# A minibinder against toluene monooxygenase

The target was an 89-residue chain, possibly a single domain, of a toluene monooxygenase from Pseudonocardiaceae. Its site comprised a largely nonpolar stretch of strands and the neighbouring loops.

Target sequence: MTDVTHEPQLVPLNGIFADDYSQLLIPVMSDDTLAVVAEKIAHHSEGKRVRKRDKAKVVYHEGRKVPMHLTVAEAGIGPLDHVRVDYED

Starting binder, 92 residues: SLRALRIIRRLRRKLKKKDLNPSEDLRIAKKKLKKMGYLMKAFARKRGDLYHVTLSIFDPKTGKLYLINEILDKFDPDEDEDDEDEDDEDEQ

Modelled complex:
């Protein structure tokens, strides 16, 4: 059971997208879904350094795939945490 | 806060001068910043013979973010486990 506040909070994440070599510090909100987080992280390099692909994105946190419908808070993702975004295979 | 900013500026200066002891300076700064309500994490990625080091610092009260990026030829806070080191009896 997730103890989620009703007030969205700023949760900056250290994110990396696919083959990109650049790690980004991306502000997200505690009530963003991981689907939204994935797009926020991909936005900076998709179609530029990283070739855009017609596939859904997935998020890894602490080495495990996170259900994309969860919010940042529900997934237990905290400020400055590292997340990896990739296309699904 | 001015005190937190001084810590951040000192970290930036030490990284730029390649005068940082990662296992001690980052630990101490992280503890001091935490007492002021700031969060800090350090990441290093080796690319070739160089380390791309990122220090990210966040103040939840104001939402301010601070980012320090440096490229160093030596940076290895987690590298010394080849010898069973002498341990950190101080629980650092």
């Amino acid at each position: 059971m997730t103890d989620v506040t009703h007030e969205p909070q700023l949760v900056p994440l250290n994110g990396i997208f696919a083959d990109d070599y650049s790690q980004l510090l991306i502000p997200v909100m505690s009530d963003d879904t991981l689907a939204v987080v994935a797009e926020k992280i991909a936005h900076h390099s998709e179609g530029k350094r990283v070739r855009k692909r017609d596939k859904a994105k997935v998020v890894y946190h602490e080495g495990r795939k996170v259900p994309m419908h969860l919010t940042v808070a529900e997934a237990g993702i905290g400020p400055l945490d590292h997340v990896r975004v990739d296309y699904e295979d | 806060s001015l005190r937190a900013l001084r810590i951040i500026r000192r970290l930036r200066r030490k990284l730029k001068k390649k005068d940082l002891n990662p296992s001690e300076d980052l630990r101490i700064a992280k503890k001091k910043l935490k007492k002021m309500g700031y969060l800090m994490k350090a990441f290093a990625r080796k690319r070739g013979d160089l380390y791309h080091v990122t220090l990210s610092i966040f103040d939840p009260k104001t939402g301010k973010l601070y980012l320090i990026n440096e490229i160093l030829d030596k940076f290895d806070p987690d590298e010394d486990e080849d010898d069973e080191d002498e341990d950190d009896e101080d629980e650092q």

All structures were modelled, and each outcome came from comparing predicted interfaces, with nothing measured.

The binder presented three strands. On the first, Leu39 met target Pro79, Lys41 lay against Leu80 and formed a salt bridge with Asp81, Phe43 touched Asn14, Gln23 and His82, and Arg45 and Arg47 hydrogen-bonded to the Tyr21 backbone. On the second, Ser56 hydrogen-bonded to target Asn14, and Phe58 sat among Leu10, Pro12, Pro79 and Leu80. On the third, Leu65 covered target Pro12 and Leu25.

## The patch around target Pro12

In round 1, Phe43Trp + Phe58Thr sharply reduced predicted binding. The model could no longer place the binder reliably. Small, polar threonine probably covered the target's leucines and prolines poorly, though the bulkier tryptophan may also have interfered.

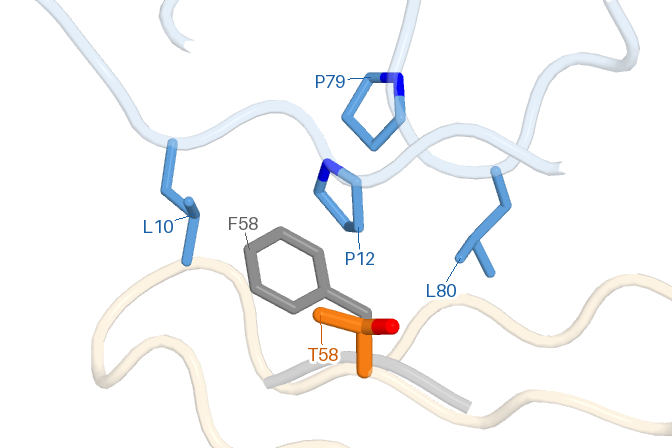
Phe58Thr laid onto the earlier pose near target Leu10, Pro12, Pro79 and Leu80, with the old side chain gray, the new one orange and target residues blue. In every panel, a dashed line is a polar contact in that particular model; the description keeps to bonds found in a majority of the models.

Round 2, Phe43His + Ser56Asn + Phe58Tyr + Leu67Tyr, was predicted to be strongly deleterious. No trustworthy pose emerged. Tyrosine brought a hydroxyl to Phe58's nonpolar patch, and asparagine may have been too long to reproduce Ser56's bond to target Asn14.

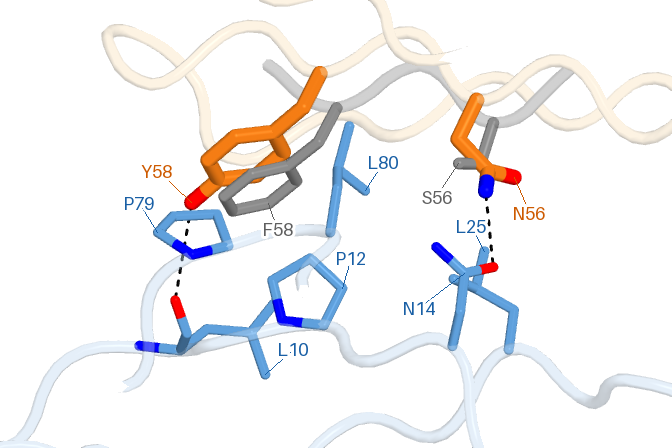
Phe58Tyr and Ser56Asn beside target Pro12, Asn14, Leu25 and Leu80.

With Lys64Glu + Leu65Met in round 3, predicted binding improved, and this became the current lead. Methionine kept leucine's contacts with target Pro12 and Leu25 and also reached Pro27, plausibly through its longer, flexible chain. Position 64 made no persistent contact either way, but its charge reversal could have contributed.

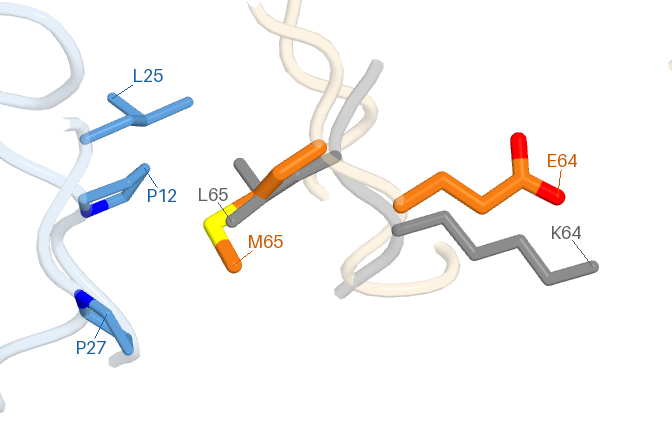
Leu65Met and Lys64Glu with target Pro12, Leu25 and Pro27.

Phe43Ala + Phe58Leu made the binder less likely to bind in round 4, by the model. The pose changed: position 43 moved from target His82 to Ser22, while Leu58 kept Pro12 but exchanged Leu10, Pro79 and Leu80 for Leu25 and Pro27. The rings may have helped fix the binder's position.

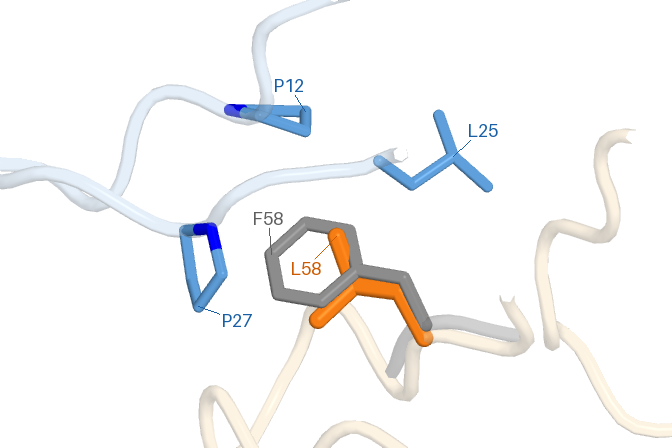
Phe58Leu near target Pro12, Leu25 and Pro27, with the old binder laid onto the new pose.

## The target's Tyr21 to Leu25 segment

Round 5 brought Lys41Ala + Phe43Asn + Arg47Phe + Leu67Phe, which was predicted to be beneficial and replaced the current lead. Ala41 still touched target Leu80 but gave up the Asp81 salt bridge. Asn43 hydrogen-bonded to Gln23, where phenylalanine had by then touched only His82. Phe47 lay against Tyr21, as arginine had, and Phe67 extended leucine's Leu25 contact to Leu24.

Binder Arg45 also regained its bond to the Tyr21 backbone, and His52 engaged Ser22 and the Gln23 backbone, although Met65 left Leu25. Polar partners for the loop, flanked by rings, seemed a good match, but no substitution could be credited alone.

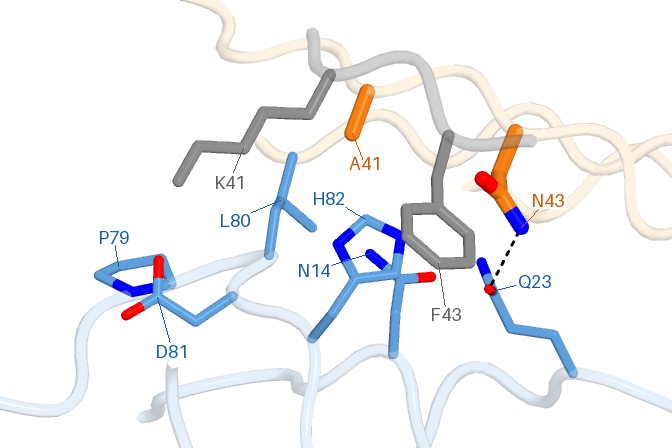
Phe43Asn and Lys41Ala near target Gln23, Leu80, Asp81 and His82.

Predicted binding fell steeply with His52Asn + Phe67Lys in round 6, and the placement became uncertain. His52 had lain along target Tyr21, Ser22 and Gln23, a span asparagine might not cover, while lysine put a charge where Phe67 had met Leu24 and Leu25.

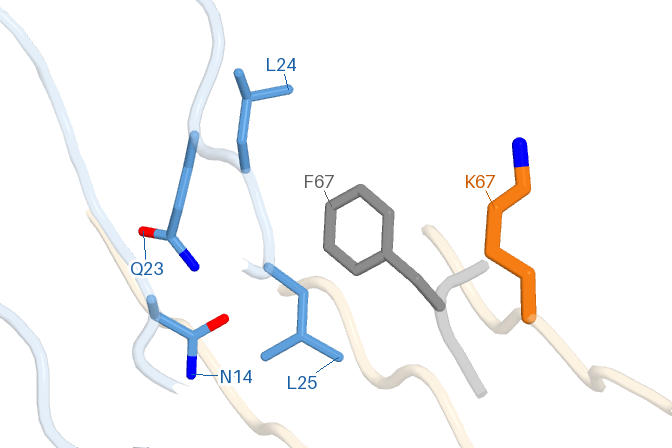
Phe67Lys laid onto the earlier pose beside target Gln23, Leu24 and Leu25.

Round 7's Ala41Arg + Arg45Lys + Phe58Leu + Phe67Leu was far less likely to bind, by the model, with no dependable pose. Both leucines offered less surface than the rings they replaced. Lysine also lacked the branched guanidinium with which Arg45 probably bridged the backbone of target Asp20 and Tyr21.

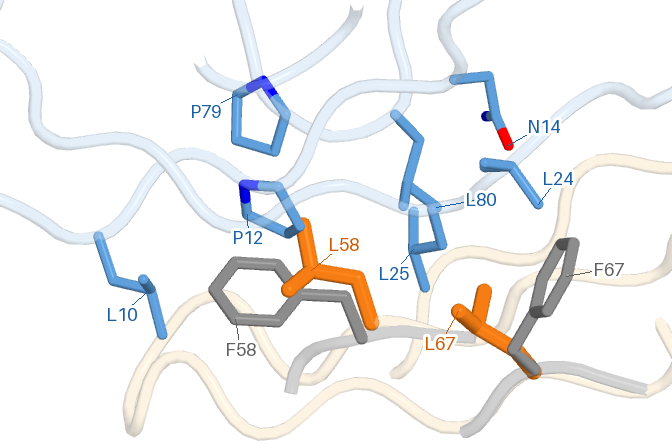
Phe67Leu and Phe58Leu laid onto the earlier pose near target Pro12, Leu24, Leu25 and Leu80.

## Around target Pro79 and Leu80

Leu39Phe + Ser56Ile, in round 8, greatly reduced predicted binding. The complex could not be modelled with confidence. Isoleucine had no hydroxyl to offer target Asn14, and phenylalanine may have crowded Pro79 and Leu80, where leucine had fitted.

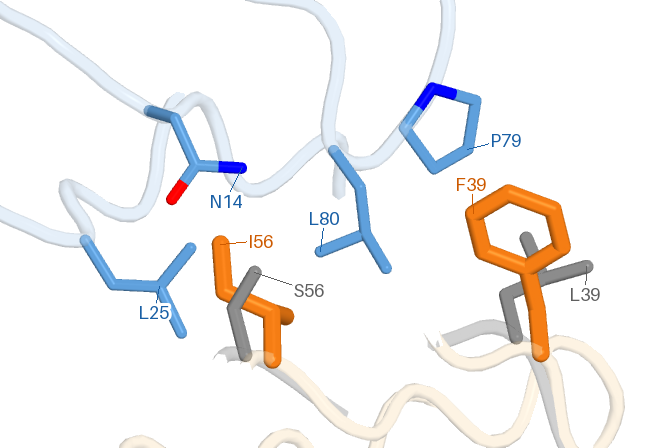
Ser56Ile and Leu39Phe laid onto the earlier pose beside target Asn14, Leu25, Pro79 and Leu80.

In round 9, Met40Ala + Phe58Trp was predicted to be deleterious. Tryptophan retained target Pro12, Pro79 and Leu80 but lost Leu10, suggesting that a larger ring fitted less well, even though binder Met65 recovered Leu25. Position 40 only grazed Leu80 before and after.

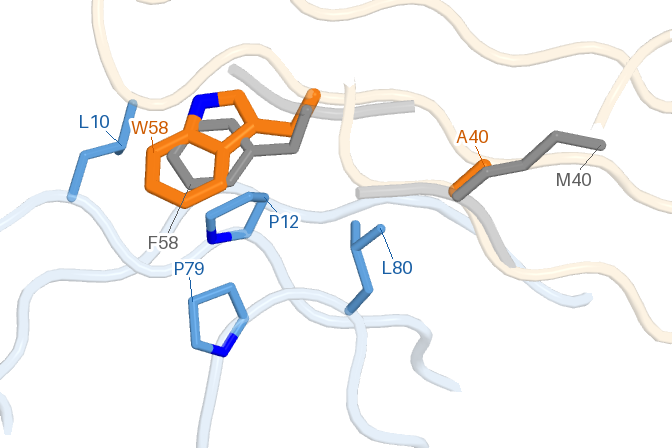
Phe58Trp and Met40Ala with target Leu10, Pro12, Pro79 and Leu80.

## The span from target Tyr21 to Pro27

Phe47Leu + Phe58Met + Met65Lys + Phe67Tyr left round 10's design much less likely to bind, by the model. Its pose was unreliable. The rings facing target Tyr21 and the Leu10 patch were gone, and a charge and a hydroxyl had replaced purely nonpolar groups near Pro27 and Leu25. Any of these could have mattered.

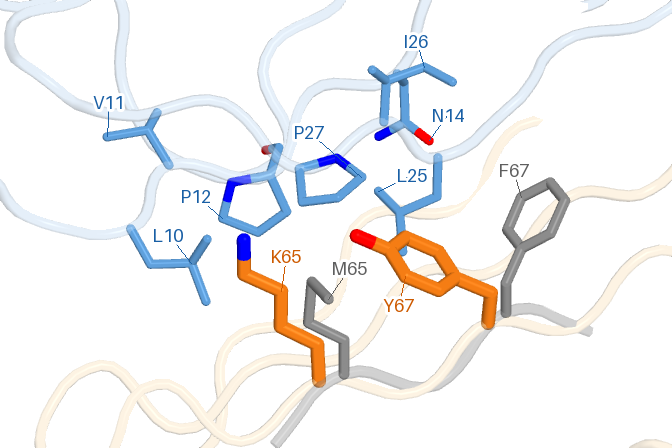
Phe67Tyr and Met65Lys laid onto the earlier pose near target Pro12, Leu25 and Pro27.

For round 11, Leu39Trp + Asn43Ser + Phe47Met + His52Trp, predicted binding was again heavily reduced, without a credible pose. Serine may have fallen short of target Gln23, methionine offered Tyr21 no ring, and the tryptophans may have been too bulky beside Pro79 and the Tyr21 loop.

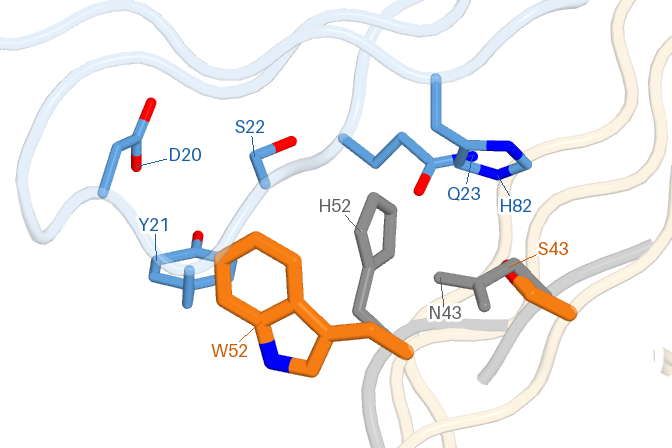
His52Trp and Asn43Ser laid onto the earlier pose beside target Tyr21, Ser22, Gln23 and His82.

## The periphery and the polar contacts

Round 12 combined Asn21Arg + Met40Ala and was more likely to bind, by the model, so it became the current lead. Binder position 21, in a loop, had no lasting target contact before or after, and position 40 still just brushed target Leu80. The contacts did not explain the gain. It did suggest that tryptophan had been the liability in round 9.

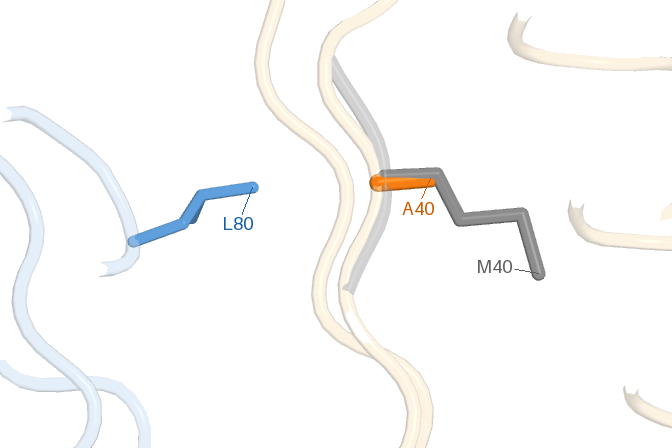
Met40Ala beside target Leu80.

Arg45Glu + Phe67Asp was predicted to be severely deleterious in round 13, and the model settled on no pose. Glutamate could not donate Arg45's hydrogen bonds to the target backbone and might have been repelled by Asp20. Aspartate, meanwhile, was a poor chemical match for Leu24 and Leu25.

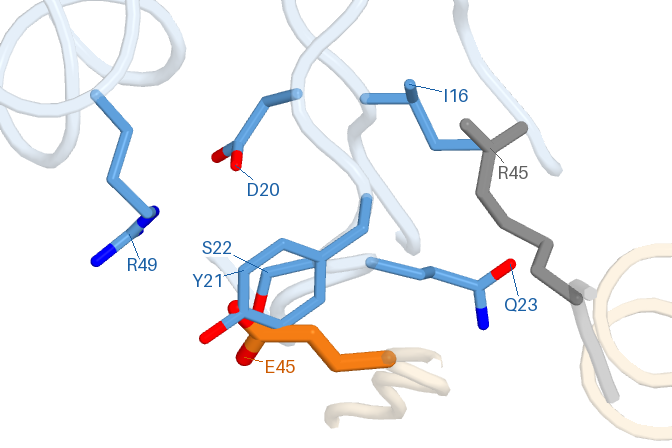
Arg45Glu laid onto the earlier pose near target Ile16, Asp20 and Tyr21.

His52Val + Phe67Lys reduced predicted binding in round 14. Valine merely skimmed target Tyr21, losing histidine's hold on Ser22 and Gln23. Lys67 kept Leu25 and bonded to the Gln23 backbone but lost Leu24. Binder Asn43 gained a bond to His82, while Arg45 lost its bond to Asp20 and Thr54 its bond to Gln23. Lysine at 67 could therefore occupy a modelled interface, unlike in round 6, but with the loop apparently held more loosely.

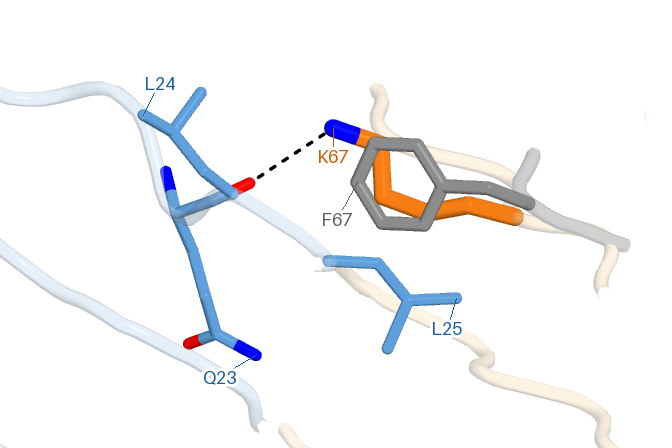
Phe67Lys with target Gln23, Leu24 and Leu25.

Round 15, Leu50Gly + Ile57Ala, produced a large drop in predicted binding. Position 50 made no steady contact, and position 57 lost only a faint touch on target Leu25. Elsewhere, binder Asn43 let go of Gln23 and Arg45 of Ile16, and new contacts from Thr54 and Asn69 to the loop did not compensate. The smaller side chains may have weakened support for the binder's second strand.

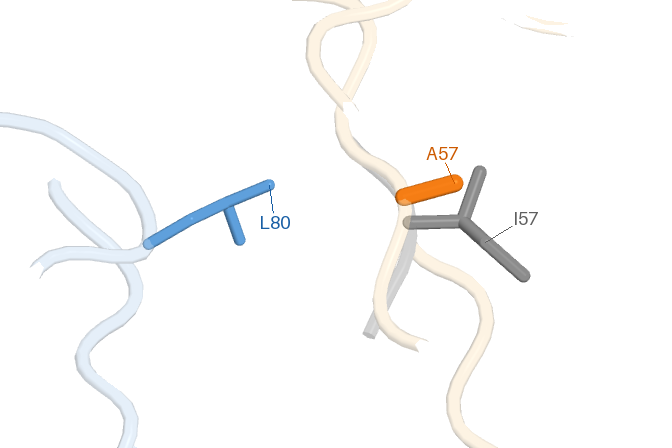
Ile57Ala beside target Leu80.

With Phe47Asn + Phe58Ala + Gly63Leu + Phe67Asn, round 16 was far less likely to bind, by the model. No convincing pose remained. The rings covering target Tyr21, the Leu10 patch, Leu24 and Leu25 were removed together, and leucine added bulk where glycine had grazed Leu10.

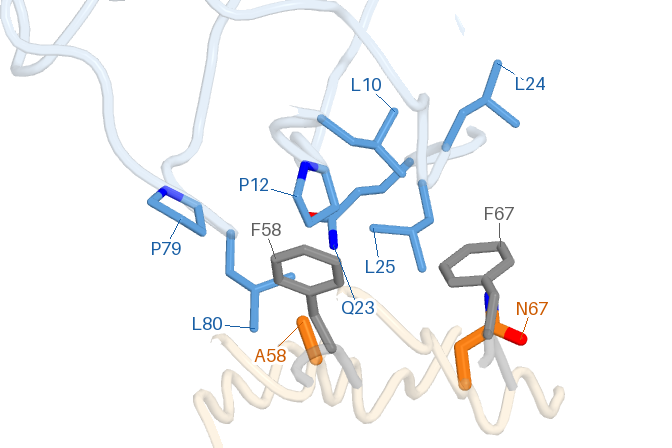
Phe58Ala and Phe67Asn laid onto the earlier pose near target Pro12, Leu24, Leu25 and Leu80.

## What the target wants

The best design came from round 12 and carried Asn21Arg + Met40Ala + Lys41Ala + Phe43Asn + Arg47Phe + Lys64Glu + Leu65Met + Leu67Phe. Its interface was confidently modelled, and its predicted binding was greatly improved over the start.

Final binder: SLRALRIIRRLRRKLKKKDLRPSEDLRIAKKKLKKMGYLAAANARKFGDLYHVTLSIFDPKTGEMYFINEILDKFDPDEDEDDEDEDDEDEQ

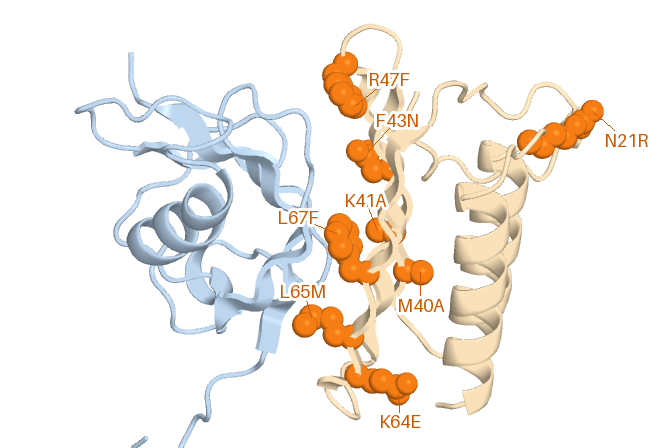
The final complex, with the target pale blue, the binder pale orange and side chains differing from the start as orange spheres.

Although substitutions were always tested in groups, the predictions favored nonpolar cover for the target's strands. That meant binder Phe58 among target Leu10, Pro12, Pro79 and Leu80, flexible Met65 over Pro12 and Pro27, and Phe67 on Leu24 and Leu25. Modest side chains, Leu39 and Ala41, suited Pro79 and Leu80, and the Asp81 salt bridge appeared dispensable.

For the target's polar groups, they favored hydrogen-bonding partners: binder Arg45 for the Asp20 and Tyr21 backbone, Asn43, His52 and Thr54 for Gln23, and small Ser56 for Asn14. Binder Phe47 and Ile71 supplied nonpolar contact with Tyr21.

The predictions argued against replacing Phe58, Arg45 or His52, putting charged or polar groups at 65 or 67, adding bulk at 39 or 56, and trimming Leu50 and Ile57 together, even though these two hardly met the target.